Side-chain replacements in a minibinder against a four helix bundle protein

The target was a four helix bundle protein from the Bacteroidota/Chlorobiota group, with the sequence: MKNYKELKVWQRGLEIVAATYELVRLLPREETYGLRSQMTRAAVSIPSNIAEGSSRTSEKEYRHFLEIALGSCFELDTQLIVAIQTQLLTLPTGCLLPGLLEEEIKMLHGFISRLTMNEKGVA

The starting design was a minibinder of 73 residues: MNDMEVVKEVMIALKPEIHELGGDFSENMGKQYFYLIEQMNKVDKEKIKTPEQLKKFLTKVGTERLEKLKAQQ

Predicted structure:
Amino acid sequence: MKNYKELKVWQRGLEIVAATYELVRLLPREETYGLRSQMTRAAVSIPSNIAEGSSRTSEKEYRHFLEIALGSCFELDTQLIVAIQTQLLTLPTGCLLPGLLEEEIKMLHGFISRLTMNEKGVA
Amino acid sequence: MNDMEVVKEVMIALKPEIHELGGDFSENMGKQYFYLIEQMNKVDKEKIKTPEQLKKFLTKVGTERLEKLKAQQ
Repeated sequence: MKNYKELKVWQRGLEIVAATYELVRLLPREETYGLRSQMTRAAVSIPSNIAEGSSRTSEKEYRHFLEIALGSCFELDTQLIVAIQTQLLTLPTGCLLPGLLEEEIKMLHGFISRLTMNEKGVA
Repeated sequence: MNDMEVVKEVMIALKPEIHELGGDFSENMGKQYFYLIEQMNKVDKEKIKTPEQLKKFLTKVGTERLEKLKAQQ
């Protein structure tokens, strides 16, 4: 059983948090109170739920927490799209967040798939 | 539009219905997102060739899943 801090999916989650906090500083404060708060909550939820899932004794519970993390990736990605399309935010040149989210989603999907196959071994 | 962008569009369209499910919203979103990715990965590329066809298919199977979950509550 590995320490969650050694998991690449958790480490990428921290990078997503850092990139998100940098980005939300560019949002207009008066016009987007919800988006700044929502984006940082969604970002922090990713590594938090990976860590929480890693502490559980059952792979079914681990999978549930990884599914929460995956949902948070989608929410953050959607919030980013909304911010850009409403012109509340312009992505800075070299912003890493979209690529980090794409990689995190791939890793979470693969991880959940592996855990799902192990659980379905009951069949 | 690539297949993952289609999945995201379907998720956006289904978000209100996901929100109506009982339980944790983030978990329900993640389960639905995982389900749609799995369905996309299983698609017969000989039968579903365009983003519009994929969107129609994923919306159908995604909606059916959510209706089953609601019926179980």

The site lay on the target's helices, where the nonpolar Leu70, Phe74, Ile105 and Ile112 were accompanied by His64, His109 and the acidic Glu67, Glu75 and Asp77. From its first helix, the starting binder set Met11 against target Phe74 and paired Lys8 and Lys15 with target Asp77 and Glu75. Its second helix supplied Glu27, Met29, Lys31, Tyr33, Phe34, Ile37 and Glu38. All structures and changes in binding described here were predicted by computation, and none was measured.

The first step changed serine 26 to phenylalanine in the binder's second helix, and the modelled interaction became much weaker. Ser26 had only grazed target Glu67, Ile68 and Gly71, and the variant could not be placed reliably on the target. A bulky ring probably had no room so close to the target helix. The starting design remained the running best.

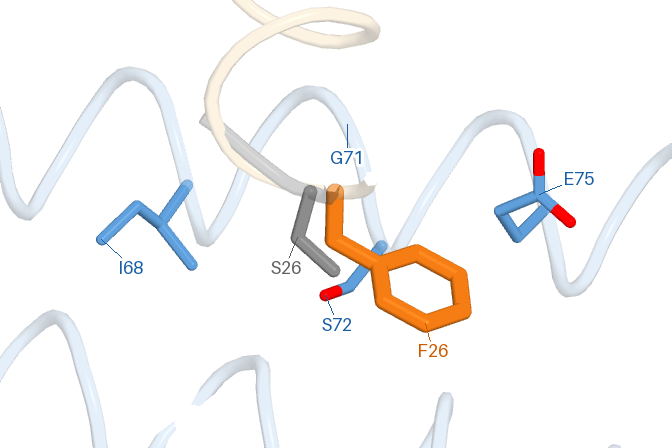
Serine 26 to phenylalanine is overlaid on the earlier pose near target Ile68, Gly71, Ser72 and Glu75, with the old side chain gray, the new one orange and target residues blue. In every panel, a dashed line is a polar contact in that particular model; a bond that most other predictions lack is treated as absent in the text.

Replacing lysine 15 with glutamine in the first helix left predicted binding about the same. The lysine's salt bridge to target Glu75 gave way to contact between the glutamine and target Phe74. Either the bridge contributed little or the new contact made up for it. The replacement was not kept.

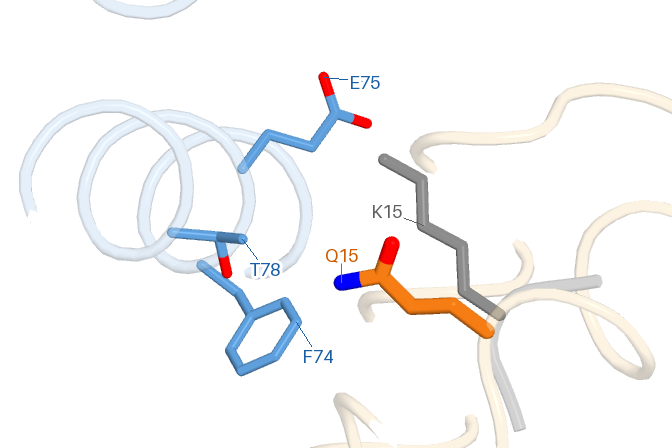
Lysine 15 to glutamine is shown with target Phe74, Glu75 and Thr78.

A variant changing methionine 29 to histidine, in the second helix, underperformed the running best in silico. Met29 had rested against target Phe74, whereas the histidine variant gave no dependable model of the complex. A rigid, polar ring may have fitted that aromatic surface less well than a flexible chain, and methionine stayed.

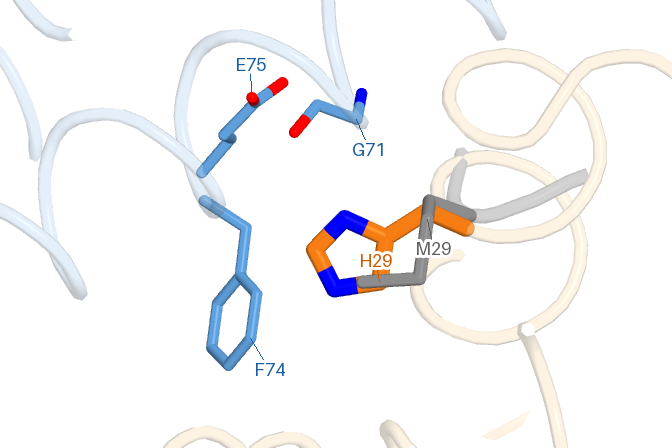
Methionine 29 to histidine appears beside target Gly71, Phe74 and Glu75.

At the same position, methionine 29 to arginine was roughly level with the running best by the score. Arg29 preserved the contact with target Phe74 and formed a salt bridge with target Glu75, while binder Phe34 gained contact with target Leu70. Together with the histidine result, this suggested that the position accepted long, flexible side chains. The added contacts brought no net benefit, perhaps because partly burying a charge has a cost, and arginine was not adopted.

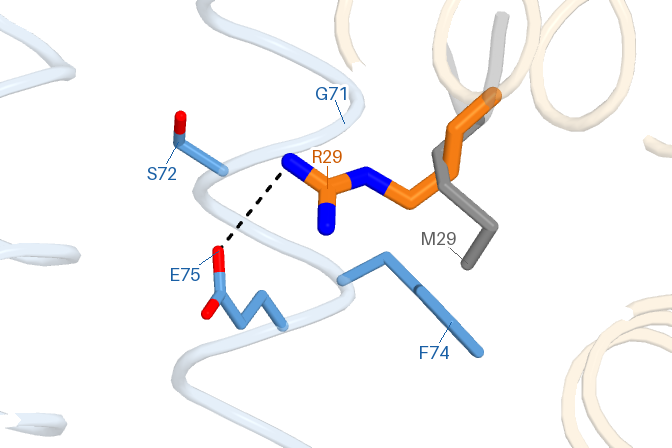
Methionine 29 to arginine is drawn with target Gly71, Ser72, Phe74 and Glu75.

The next step combined lysine 15 to leucine with glutamate 27 to serine, and the pair was expected to enhance affinity. Leu15 lay against target Phe74 in place of the salt bridge to target Glu75. Glu27 had hydrogen-bonded to target His64 and leaned on both it and Ile68, but had also held a negative charge near target Glu67; Ser27 merely brushed the histidine and isoleucine. Added nonpolar contact, relief of repulsion or both could explain the gain, since neither replacement was tested alone. Both entered the running best.

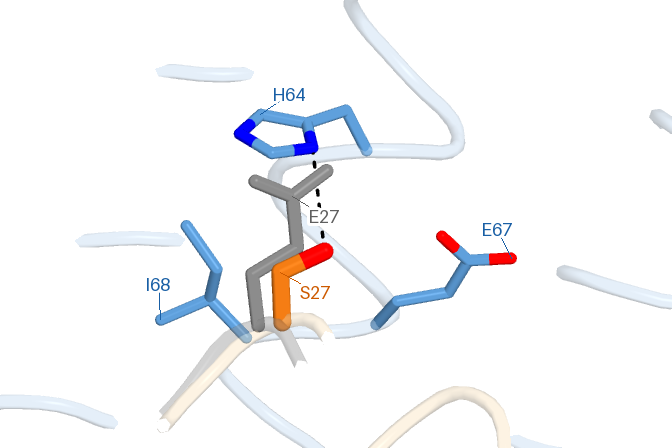
Glutamate 27 to serine is shown near target His64, Glu67 and Ile68.

Shortening isoleucine 37 to valine in the second helix made the design far inferior by the score, and it was set aside. Ile37 had been in contact with target His109, and with valine the binder's placement became uncertain. Valine is similarly nonpolar and branched but one carbon smaller, so reach appeared to matter here.

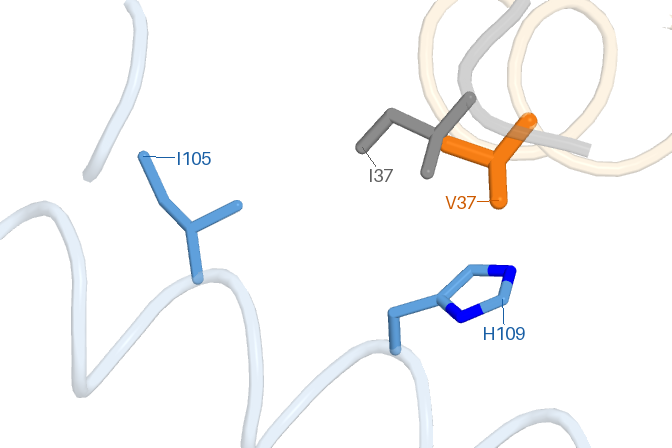
Isoleucine 37 to valine is seen with target Ile105 and His109.

Changing phenylalanine 34 to aspartate, one turn earlier in that helix, was expected to reduce affinity sharply. The ring had nestled against target His109, Ile112 and Ser113, and no convincing bound arrangement emerged without it. Aspartate removed a broad nonpolar surface and probably put a charge where shedding water was costly. Phe34 was retained.

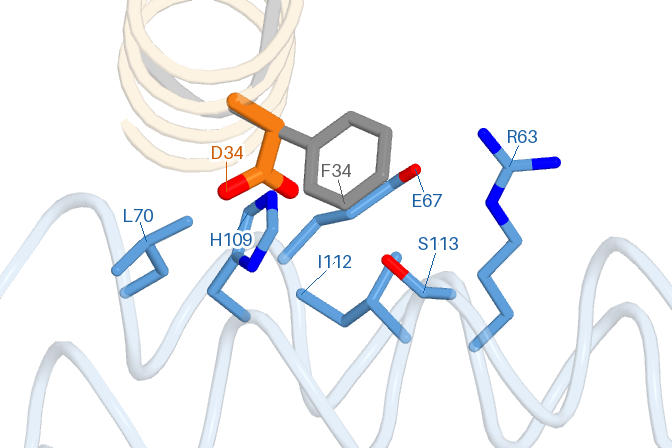
Phenylalanine 34 to aspartate is superimposed on the earlier pose among target Glu67, Leu70, His109, Ile112 and Ser113.

With glycine 30 to tyrosine, also in the second helix, the modelled interaction became far weaker. Gly30 had made only glancing contact with target Glu67, Leu70 and Gly71, and the variant had no well-defined position on the target. Having no side chain, glycine likely let the helices approach closely, leaving too little space for a ring. The running best was unchanged.

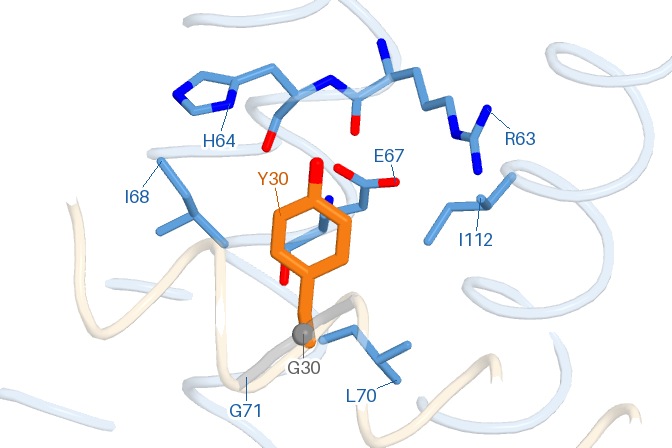
Glycine 30 to tyrosine is laid onto the earlier pose beside target Glu67, Ile68, Leu70 and Gly71.

The replacement of phenylalanine 34 with tryptophan underperformed by a wide margin in silico and was dropped. The model was too uncertain to show what became of the contacts with target His109, Ile112 and Ser113. Because a larger aromatic residue fared poorly, as the small, charged aspartate had, the position seemed to depend on size and shape as well as nonpolar character.

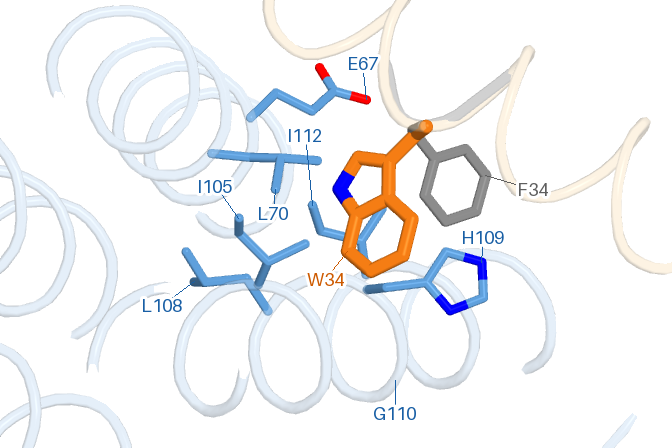
Phenylalanine 34 to tryptophan is overlaid on the earlier pose with target Leu70, Ile105, His109 and Ile112.

Changing isoleucine 37 to methionine made the modelled interaction stronger. Where isoleucine had met only His109 on the target, Met37 kept that contact and extended to Leu70 and Ile105. Its longer, unbranched chain apparently reached further into the nonpolar patch that binder Tyr33 also occupied, consistent with the loss seen for the shorter valine. Met37 was carried forward.

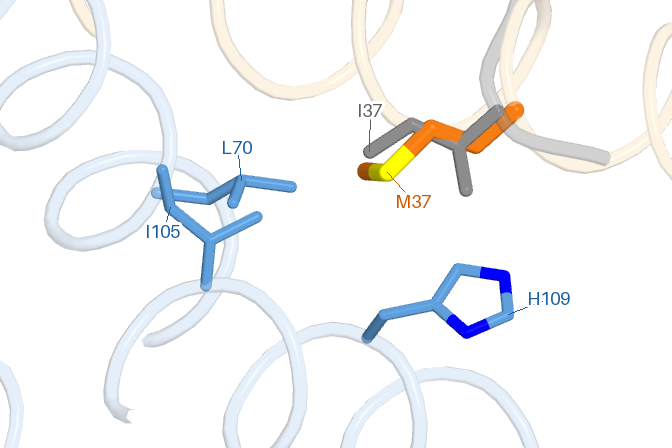
Isoleucine 37 to methionine is shown with target Leu70, Ile105 and His109.

Glycine 30 to aspartate and phenylalanine 34 to tyrosine were made together, and the result was greatly inferior by the score. No trustworthy complex replaced the one in which Gly30 skimmed target Glu67, Leu70 and Gly71 and Phe34 met target His109, Ile112 and Ser113. Aspartate may have been crowded or repelled by target Glu67, and the tyrosine hydroxyl may have lacked room. Their effects could not be separated, and neither was kept.

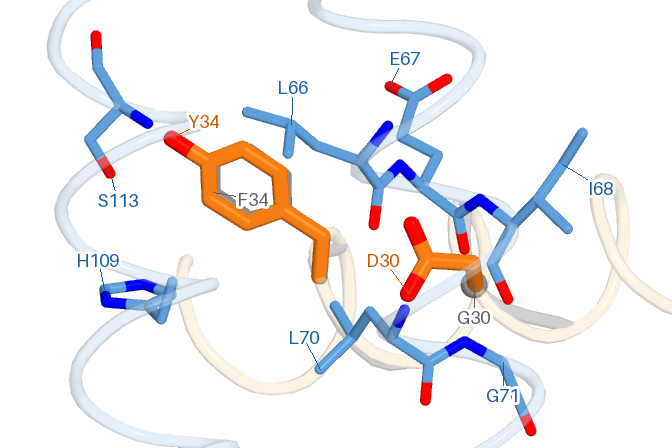
Glycine 30 to aspartate and phenylalanine 34 to tyrosine are superimposed on the earlier pose near target Glu67, Leu70, Gly71, His109 and Ser113.

A large reduction in affinity was expected from glutamate 38 to lysine, in the second helix. Glu38 had formed a hydrogen bond with target His109, while the lysine variant's binding geometry was unresolved. A carboxylate can accept a hydrogen bond from histidine, but a charged amine cannot, which plausibly accounted for the loss. Glutamate stayed in the running best.

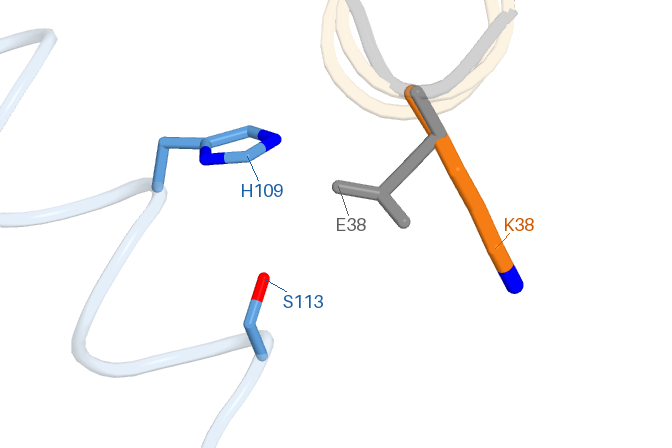
Glutamate 38 to lysine appears with target His109 and Ser113.

The following step paired isoleucine 12 to valine with glutamate 38 to methionine, and it underperformed heavily in silico. In the running best, Ile12 of the first helix sat against target Phe74 and Glu38 bonded to target His109; the variant's contacts could not be assigned with confidence. Loss of the carboxylate would fit the lysine result, but trimming Ile12 could also have contributed. Both replacements were discarded.

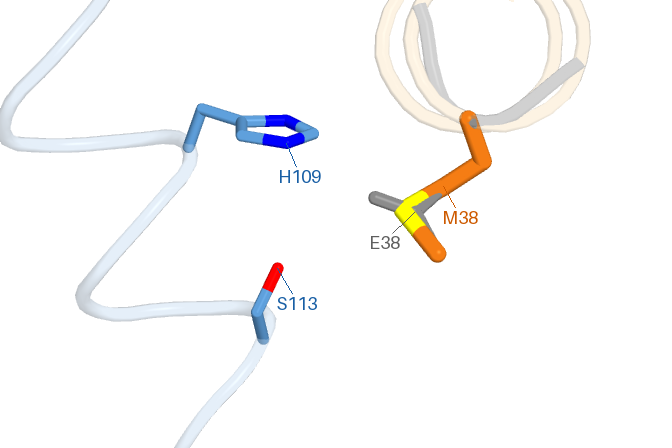
Glutamate 38 to methionine is drawn beside target His109 and Ser113.

In the first helix, lysine 8 to arginine outperformed the running best in silico. Arg8 maintained the lysine's salt bridge with target Asp77 and added contact with target Ile81. The longer side chain, with its flat guanidinium group, probably covered more of the target while still pairing with the acid. This variant became the running best.

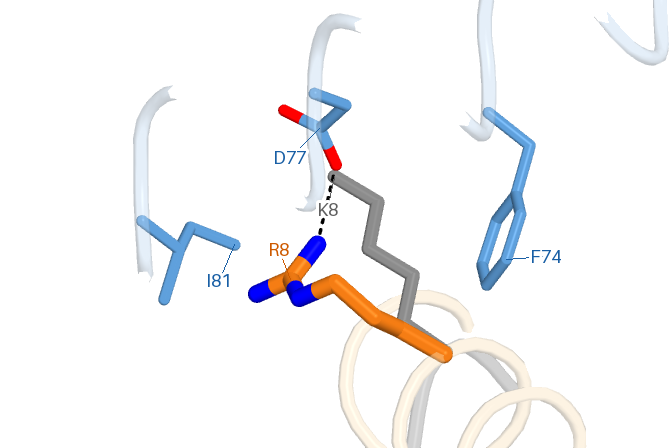
Lysine 8 to arginine is shown with target Phe74, Asp77 and Ile81.

The modelled interaction weakened on changing leucine 15 to phenylalanine. Both side chains lay against target Phe74, so the contacts did not explain the difference. Bringing two aromatic rings together was evidently no advantage in itself, and Leu15 remained.

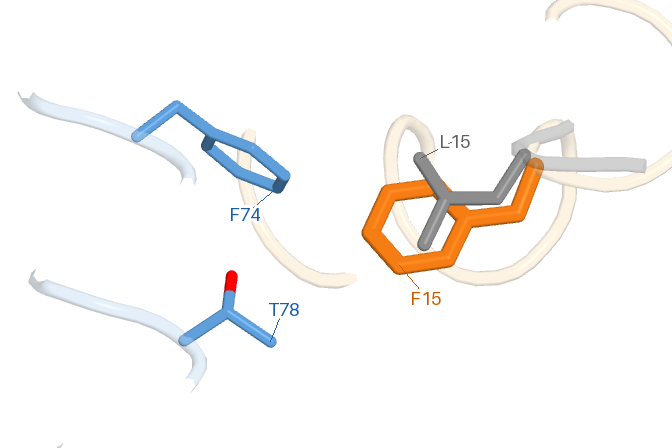
Leucine 15 to phenylalanine is seen near target Phe74 and Thr78.

Glutamate 38 to tyrosine proved far inferior by the score and was not retained. The hydrogen bond to target His109 disappeared, leaving the tyrosine in only marginal contact with that residue. Every variant lacking Glu38 had thus fallen well behind, suggesting that the histidine favored a carboxylate partner for which a phenolic hydroxyl was a poor substitute.

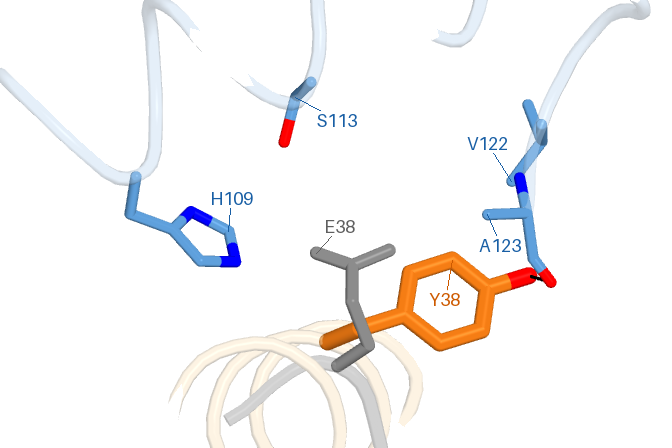
Glutamate 38 to tyrosine appears with target His109, Ser113, Val122 and Ala123.

Changing phenylalanine 25 to methionine, in the second helix, was expected to enhance affinity. Phe25 had scarcely reached target Glu75, Met25 made no lasting contact with the target, and binder Met29 lost a contact with target Gly71. These changes did not account for the gain, although an indirect effect on the binder's own packing was possible. Met25 was kept.

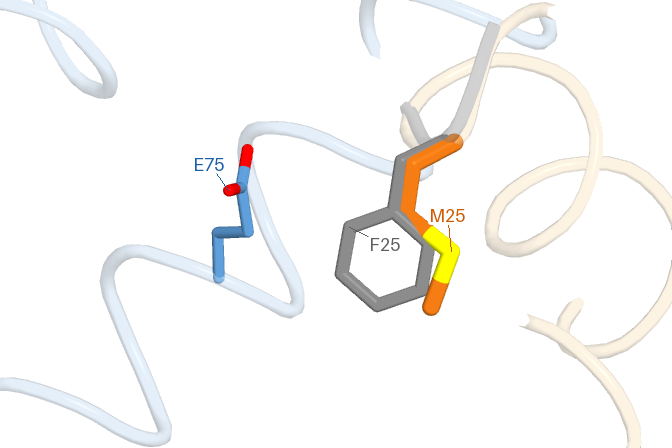
Phenylalanine 25 to methionine is shown with target Glu75.

The best design overall combined lysine 8 to arginine, lysine 15 to leucine, phenylalanine 25 to methionine, glutamate 27 to serine and isoleucine 37 to methionine. It far outperformed the starting design in silico, and its interface was predicted with confidence.

Its sequence was: MNDMEVVREVMIALLPEIHELGGDMSSNMGKQYFYLMEQMNKVDKEKIKTPEQLKKFLTKVGTERLEKLKAQQ

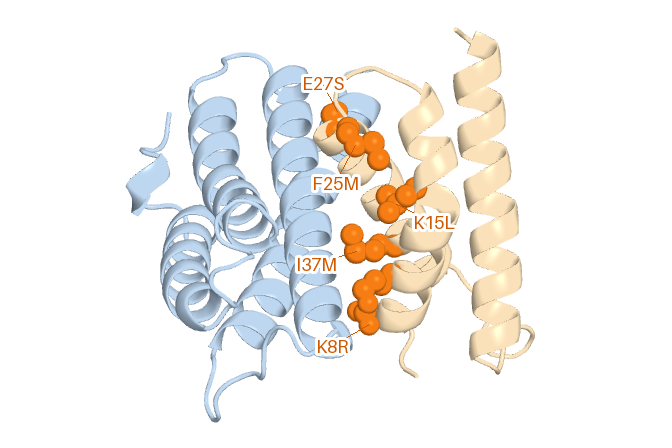
The whole final complex is shown with the target pale blue, the binder pale orange and the side chains that differ from the start as orange spheres.

Taken together, the predictions favored a binder that covered the target's nonpolar surface with closely fitted side chains. Binder Met11, Ile12, Met29 and Tyr33 gathered around target Phe74, while binder Tyr33 and Met37 covered target Leu70 and Ile105. Binder Phe34 lay against target His109, Ile112 and Ser113, and phenylalanine was preferred there over both aspartate and tryptophan. Long, flexible chains suited positions 29 and 37. The favored polar partners were Glu38 for target His109 and Arg8 for target Asp77, and binder Lys31 lay alongside target Glu67. Met11, Lys31 and Tyr33 were never varied, so their importance rested on contacts alone.

The predictions also favored keeping serine at binder position 26 and glycine at 30, where the helices appeared to pass closely. Leu15 and Ser27 were supported only as a pair, and Met25 helped for reasons that remained unclear. The changes to avoid were bulky rings at 26 or 30, histidine at 29, phenylalanine at 15, a shorter chain at 37, and the loss of either Phe34 or the carboxylate at 38.